A flat stretch of β-sheet and loops sets a binder a mixed chemical problem: it has to cover exposed nonpolar side chains, supply partners for free backbone groups and accommodate the charges around them. The site studied here, on a chloroplastic-like polyphenol oxidase from Rosaceae, was built mainly from such strands and loops. The binder was a helical miniprotein of 82 residues. All structures and outcomes were computed by comparing predicted complexes, and none was measured.

Target sequence: MSETPPAFGESEAYAAAESTSKKVVELTEFPITMDSVISVTVPRPKKCRTKEEKEEEEEVLAIQGIEFVADELVKFDVHVNDDEDDLSRPDNSEFAGSFVYLPHRRKTVTTSLRLGITDLLDDLGADEDDSIKVTLVPKCVKRPVTIGKLKIEFLK

Starting binder: GRLSRREREYELLRRIFDKVKEEAKTPEEAFELFIEYLDEEHNPEYKQQVERMLKDWREDGGKESRQKIIDQLELFIELIRQ

This is the structural model for those sequences.
């Protein structure tokens, strides 16, 4: 990475503007380009797990097929069950994690993000729900970023 | 008051970073120690992301200095804070 970042292969403010609106989509619409704040309902494989089950396997939100040209910083946040009226809401209770990819080479990369959400769902009071709402919030996205799919799984 | 979830994650990452900065003697060791500490803390999301940084560094020929890697790791955790 050059220390002088200026004009190299720069893309204009493609989706660099923060999202101005929230777009609610269905899982069937993926793969999708994240050009705004995107919200989608994701089913859980099992709810109300016992303490022992939660200790043996982590509930994981898997965001797969994250694809972009990796010559610019890519940053987005992931929230669970955010409130539509709370666009300025503190991100404490809903924040599931961040994706941060530092500028590298002008090369298309495909990667993933796995977020442990067991404790988060307990904190949100959502452990008894069959599904959760996942919101992707672009924070610094100067290149098109495609999200391939989302799912929840249990990992040991 | 209580720290937010984002603030708690940052404090964890900062503690790990400070240990890595003190202990790592090579660029590769800086990545590997960070990954090891994230694994001990059961933090798969940031562990995966640092593993990706190490893979990229190796594919680029592994030429950057220890200090450069330390600076990159610090930038990474600061960006997560924001």
């Amino acid at each position: 990475m050059s220390e002088t970042p200026p004009a190299f292969g720069e893309s204009e403010a493609y989706a660099a503007a923060e999202s101005t609106s929230k777009k609610v989509v269905e899982l069937t619409e993926f793969p999708i380009t994240m050009d705004s704040v995107i919200s989608v309902t994701v089913p859980r494989p099992k709810k109300c797990r016992t303490k022992e089950e939660k200790e043996e396997e982590e509930e994981v939100l898997a965001i797969q097929g994250i694809e972009f040209v990796a010559d610019e910083l890519v940053k987005f946040d992931v929230h669970v069950n955010d409130d539509e009226d709370d666009l300025s809401r503190p991100d404490n209770s809903e924040f599931a994690g961040s994706f941060v990819y530092l500028p590298h080479r002008r090369k298309t990369v495909t990667t993933s993000l796995r977020l442990g959400i067991t404790d988060l769902l307990d904190d949100l009071g959502a452990d008894e729900d069959d599904s959760i709402k996942v919101t992707l919030v672009p924070k610094c996205v100067k290149r098109p970023v495609t999200i391939g799919k989302l799912k929840i799984e249990f990992l040991k | 008051g209580r720290l937010s979830r984002r603030e708690r994650e940052y404090e964890l990452l900062r503690r790990i970073f400070d240990k890595v900065k003190e202990e790592a003697k090579t660029p590769e060791e800086a990545f590997e120690l960070f990954i090891e500490y994230l694994d001990e803390e059961h933090n798969p999301e940031y562990k995966q992301q640092v593993e990706r940084m190490l893979k990229d560094w190796r594919e680029d020929g592994g030429k950057e200095s220890r200090q450069k890697i330390i600076d990159q790791l610090e930038l990474f955790i600061e960006l997560i804070r924001q």

The binder met the site with helices 1, 3 and 4. Each round introduced one or two mutations into the reference, meaning the best design up to that point. Mutated positions always belong to the binder.

## Round 1: position 5

R was changed to K at position 5, in helix 1. The arginine had lain against target F95 and L120 and hydrogen-bonded to the F95 backbone. Relative to the reference, the mutant was predicted to bind about equally, and it was not kept. Lysine instead touched target A96 and bonded to its backbone, so another long, positive donor apparently served as well.

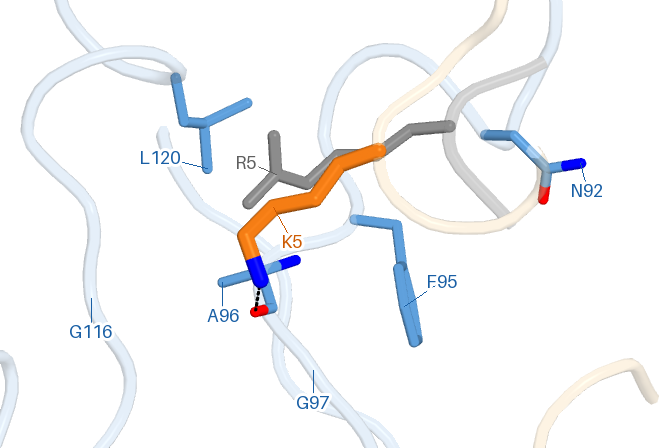
R to K at position 5 near target F95, A96 and L120, with the old side chain gray, the new one orange and target residues blue. Throughout, dashed lines are the polar contacts of just the one model drawn; the discussion ignores those that don't recur across predictions.

## Round 2: position 5

The same arginine, with its bond to the target F95 backbone, was changed to I. This appeared highly detrimental to predicted binding. Isoleucine touched only target L120, and binder Q48 lost its bond to the target S112 backbone. Taken with the lysine result, this suggested that reaching the backbone with a donor mattered more than nonpolar contact with L120.

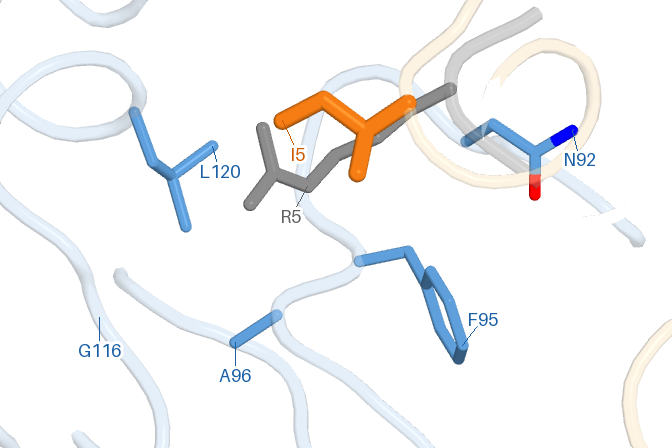
R to I at position 5, with target F95, A96 and L120.

## Round 3: position 48

Q was changed to F at position 48, in helix 3. The glutamine had hydrogen-bonded to target S112 and to the backbone of S112 and R114. The model suggested that this was unfavorable to binding. Phenylalanine only grazed R114, and binder R52 lost its packing against target T111. The ring probably left the strand's polar groups without a partner.

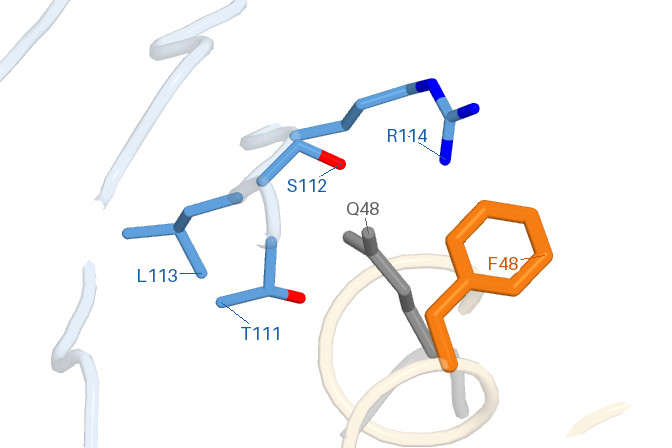
Q to F at position 48, beside target S112, L113 and R114.

## Round 4: position 53

M was changed to L at position 53, in helix 3, where methionine had only brushed target L102. The mutant was predicted to bind worse than the reference. Leucine made fuller contact with L102, so the contacts did not explain the loss.

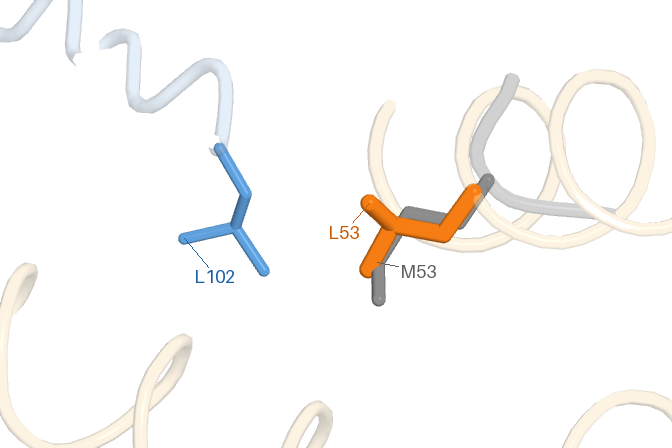
M to L at position 53, with target L102.

## Round 5: position 48

Q was changed to R at position 48, replacing the amide bonded to target S112 and R114. The mutation appeared detrimental in the prediction. Arginine made none of those bonds and put a positive charge near R114. Both substitutes tried here had lost the bonds, suggesting that the strand needed a neutral amide able both to donate and to accept.

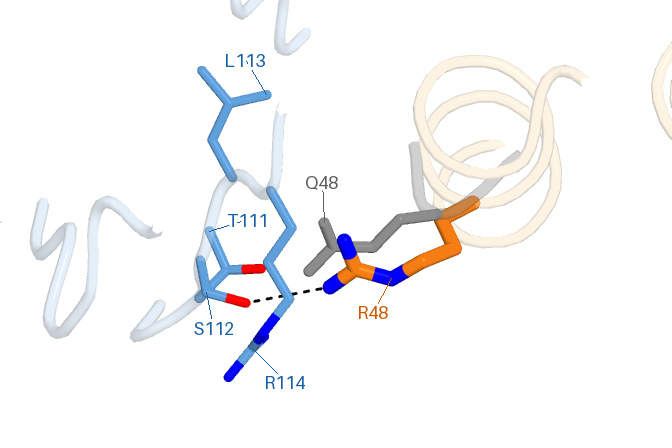
Q to R at position 48, beside target S112, L113 and R114.

## Round 6: position 9

E was changed to Q at position 9, in helix 1. The glutamate had made only marginal contact with target F95 and A96. In the model, the mutation seemed favorable to binding, and it became part of the reference. Glutamine settled against F95 and hydrogen-bonded to the A96 backbone, although binder R52 lost hold of target T111. An amide can donate to a backbone carbonyl, which a carboxylate cannot, and it is less costly to bury beside an aromatic ring; either could account for the gain.

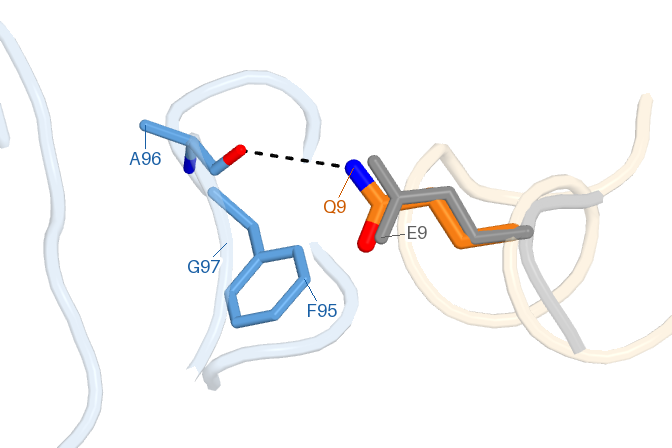
E to Q at position 9, with target F95, A96 and G97.

## Round 7: positions 6 and 72

R was changed to A at position 6, in helix 1, and Q to V at position 72, in helix 4. The arginine had formed a salt bridge with target D77 and rested on P90 and F95, close to the like-charged K75. The glutamine had skimmed target L102. Relative to the reference, the pair was predicted to bind far worse.

Alanine retained only the F95 contact, and valine lightly touched target F8, G9 and L102. Binder Q9 came away from F95, while binder R5 and R52 gained hydrogen bonds. The lost salt bridge was a plausible cause, but neither mutation was tested alone.

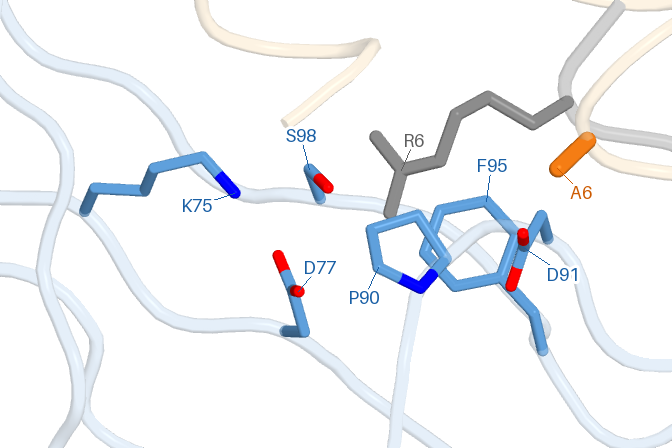
R to A at position 6, with target K75, D77, P90 and F95.

## Round 8: position 76

F was changed to L at position 76, in helix 4, where the ring had covered target V100. This appeared detrimental to modelled binding. Leucine still met V100, but binder Q48 lost its bond to the target R114 backbone as binder R52 gained one to that of S112. The smaller side chain may have seated the helices differently.

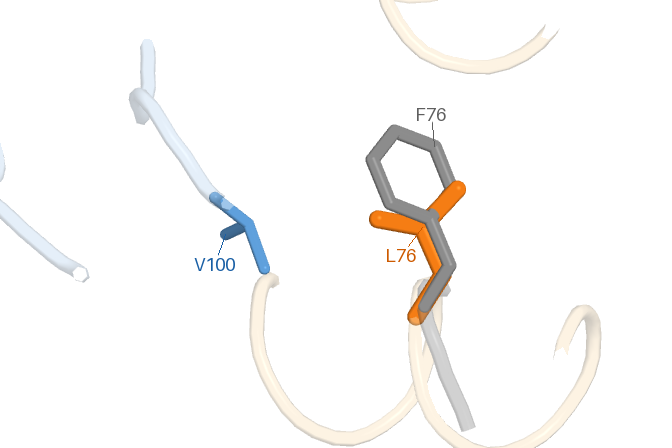
F to L at position 76, with target V100.

## Round 9: position 76

The same phenylalanine over target V100 was changed to M. The prediction indicated that this was unfavorable to binding. Methionine scarcely reached V100, and nearby and distant contacts shifted, with binder R52 leaving target Y101 and binder R6 leaving target P90. Since neither aliphatic replacement matched phenylalanine, the bulk and rigidity of the ring probably mattered.

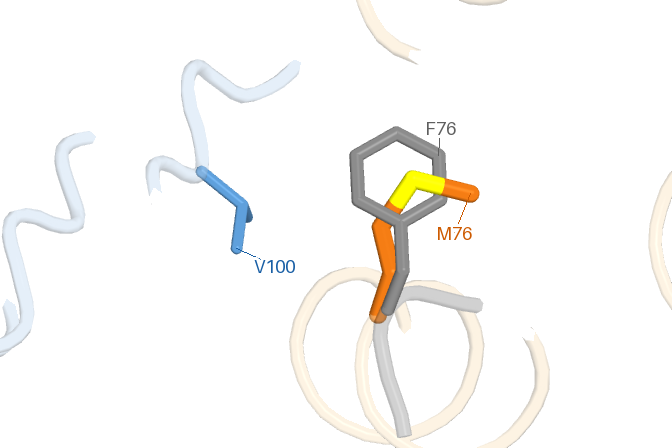
F to M at position 76, with target V100.

## Round 10: positions 9 and 45

Q was changed to V at position 9, and E to R at position 45, in helix 3. The glutamine had engaged target F95 and the A96 backbone, and the glutamate had leaned on target L115. The double mutant was predicted to bind far worse than the reference. Valine made no lasting contact with the target, whereas arginine still met L115. The lost backbone bond, a new positive charge near target R114, or both could have been responsible.

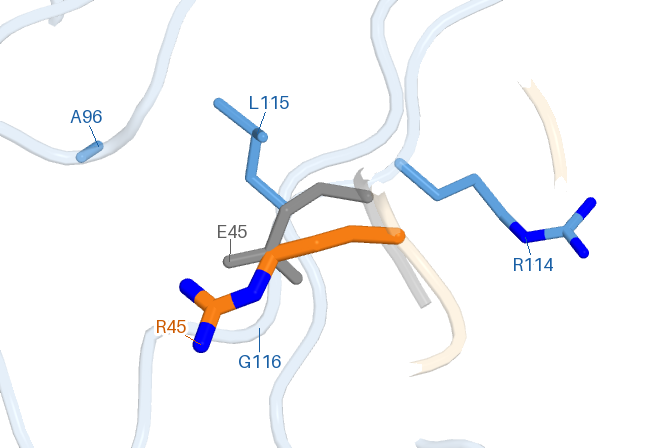
E to R at position 45, with target R114, L115 and G116.

## Round 11: positions 56 and 68

D was changed to N at position 56, in helix 3, and K to E at position 68, in helix 4. The aspartate had hydrogen-bonded to target Y101 and touched H104; the lysine had stayed clear of the target. Together the mutations appeared inconsequential for predicted binding and were not kept. Asparagine preserved both interactions, and glutamate also stayed clear, amid offsetting shifts elsewhere. The bond to Y101 apparently did not require a charge.

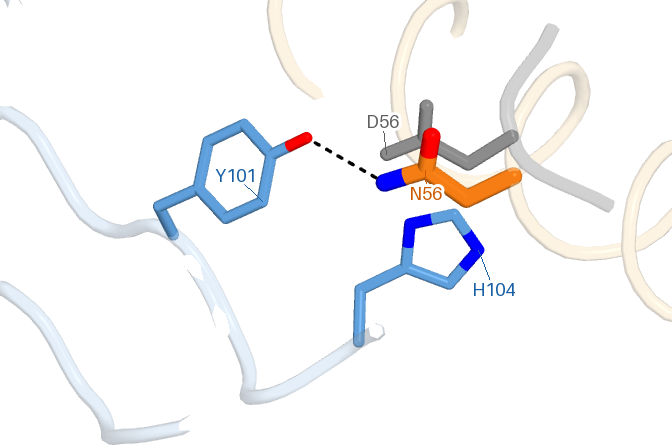
D to N at position 56, with target Y101 and H104.

## Round 12: positions 44 and 45

P was changed to I at position 44, and E to A at position 45, both in helix 3. The proline had just reached target R114, and the glutamate had rested against L115. The model suggested that the pair was favorable to binding, and both mutations joined Q9 in the reference.

Isoleucine lay against target E58 and R114. Alanine kept the L115 contact and formed a backbone-to-backbone hydrogen bond with R114. Further along the helix, binder Q48 gained contact with target L113, and binder R52 recovered T111. A larger nonpolar residue beside a smaller one may have let the helix sit closer to the strand, although their contributions were not separated.

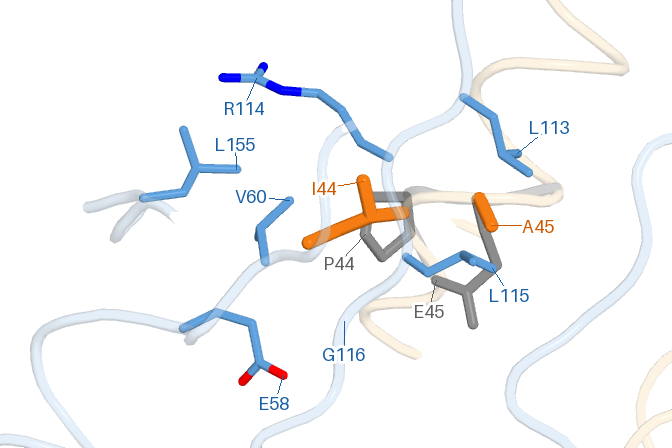
P to I at position 44 and E to A at position 45, with target E58, R114 and L115.

## Round 13: position 52

R was changed to Q at position 52, in helix 3. The arginine had touched target Y101 and T111 and hydrogen-bonded to T111 and the S112 backbone. Relative to the reference, predicted binding was about the same, and the mutation was set aside. Glutamine kept only the Y101 contact, implying that arginine's exposed hydrogen bonds added little.

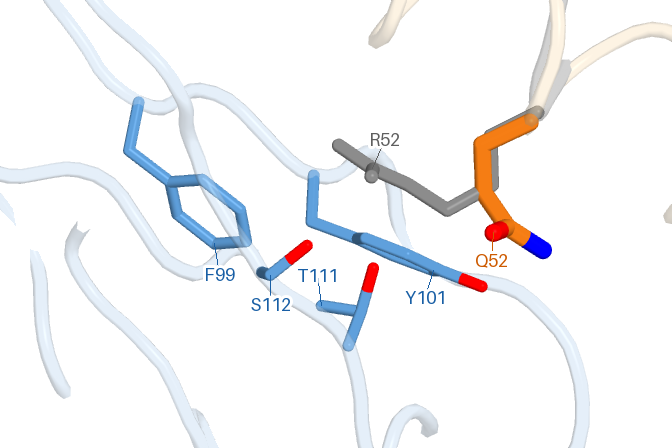
R to Q at position 52, with target Y101, T111 and S112.

## Round 14: positions 9 and 60

Q was changed to A at position 9, and D to N at position 60, in helix 3. The glutamine had engaged target F95 and A96; the aspartate had hydrogen-bonded to target H104 and formed a salt bridge with R105. The pair appeared inconsequential for modelled binding and was not retained.

Alanine had no persistent target contact, while asparagine touched H104 and hydrogen-bonded to R105. Unless the two effects cancelled, the Q9 contacts were dispensable in this background. The gain in round 6 may therefore have come partly from removing the glutamate.

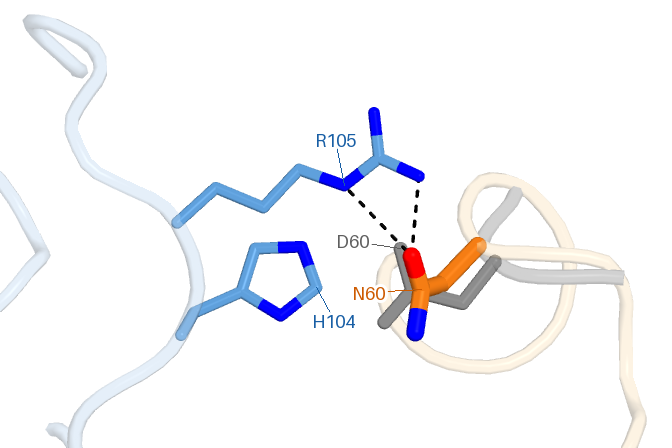
D to N at position 60, with target H104 and R105.

## Round 15: position 52

R was changed to I at position 52, again removing the side chain that spanned target Y101, T111 and S112. In the prediction this seemed to make no difference to binding, and the reference stood. Isoleucine, like glutamine, touched only Y101, suggesting that polarity was optional here.

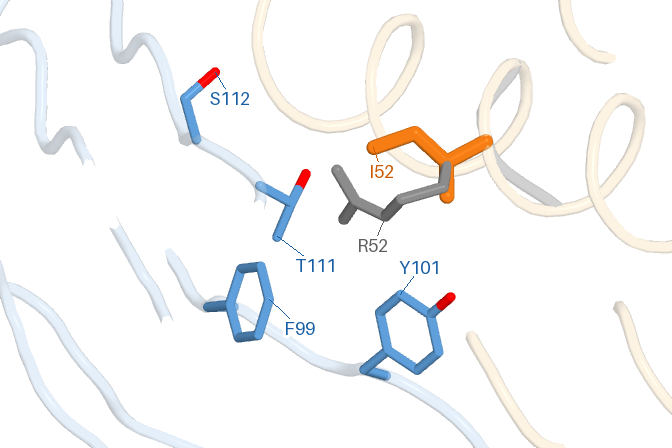
R to I at position 52, with target Y101, T111 and S112.

## Round 16: positions 52 and 79

R was changed to S at position 52, and L to N at position 79, in helix 4. The arginine had contacted target Y101, T111 and S112. The leucine had lain against target L73, K75 and V100, with a backbone hydrogen bond to K75. The pair was predicted to bind much like the reference and was not adopted.

Serine hardly reached Y101. Asparagine kept leucine's contacts and added a hydrogen bond to K75, while binder R5 lost a salt bridge with target D123. The new bond may have offset the cost of placing an amide against nonpolar residues.

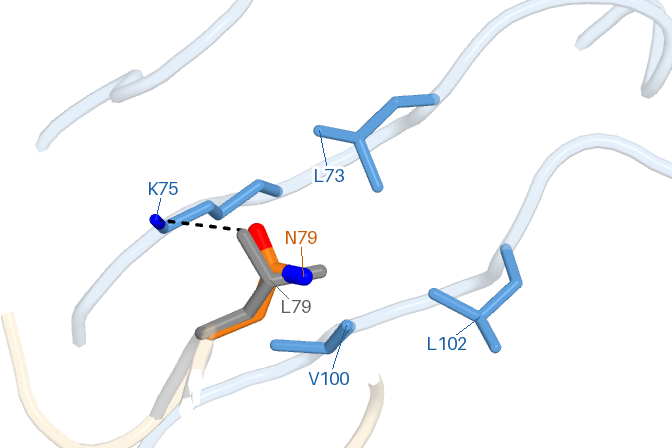
L to N at position 79, with target L73, K75 and V100.

## Round 17: position 80

I was changed to T at position 80, in helix 4, where isoleucine had rested on target S98. This appeared inconsequential for predicted binding and was not kept. Threonine only grazed S98 and V100, and binder R5 again lost its bridge to target D123, suggesting that neither contact contributed much.

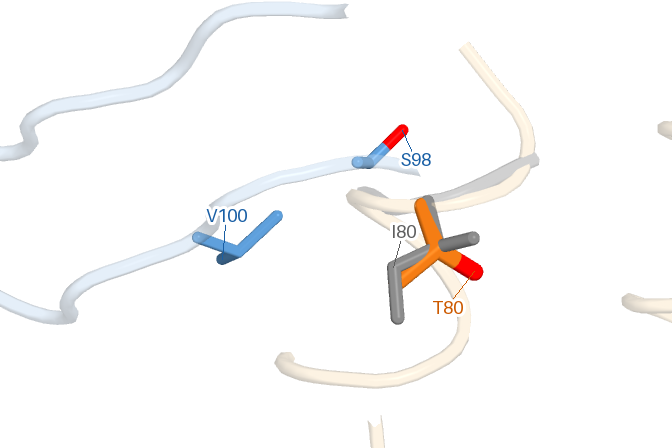
I to T at position 80, with target S98 and V100.

## The resulting design

The best design was that of round 12, carrying E to Q at position 9, P to I at position 44 and E to A at position 45. It was predicted to bind far better than the starting binder, with a confidently modelled interface.

Final binder: GRLSRRERQYELLRRIFDKVKEEAKTPEEAFELFIEYLDEEHNIAYKQQVERMLKDWREDGGKESRQKIIDQLELFIELIRQ

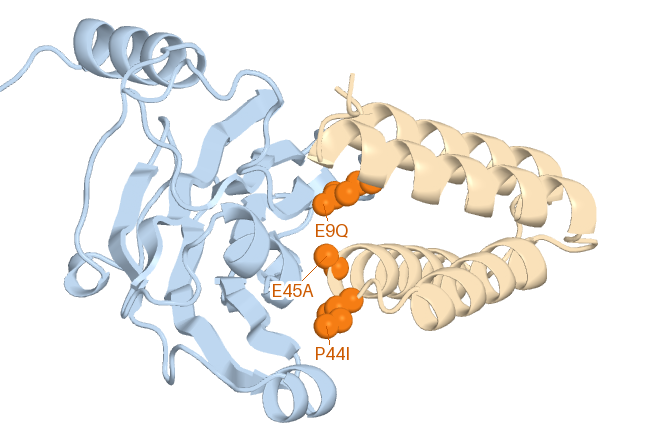
The final complex, with the target pale blue, the binder pale orange and side chains that differ from the start as orange spheres.

The predictions favored a binder that satisfied the target's exposed backbone. This meant glutamine at binder position 48, facing target S112 and R114, and a long, positive donor at position 5, near target F95 and A96. They preferred glutamine to glutamate at position 9 and supported keeping arginine at position 6 opposite target D77, though that evidence came from a double mutant. Binder Y46 and Q49 also bonded to the target backbone, at S98 and, for Q49, V100, but were never varied.

For shape, the predictions favored phenylalanine at binder position 76 over target V100, methionine at 53, and isoleucine at 44 paired with alanine at 45 beside target R114 and L115. Binder position 52 tolerated varied side chains and 80 accepted threonine, while 56, 60 and 79 accepted asparagine within double mutants. The choices to avoid, by these predictions, were isoleucine at 5, an aromatic or positive side chain at 48, leucine at 53, an aliphatic replacement at 76, and the pairings of A6 with V72 and V9 with R45.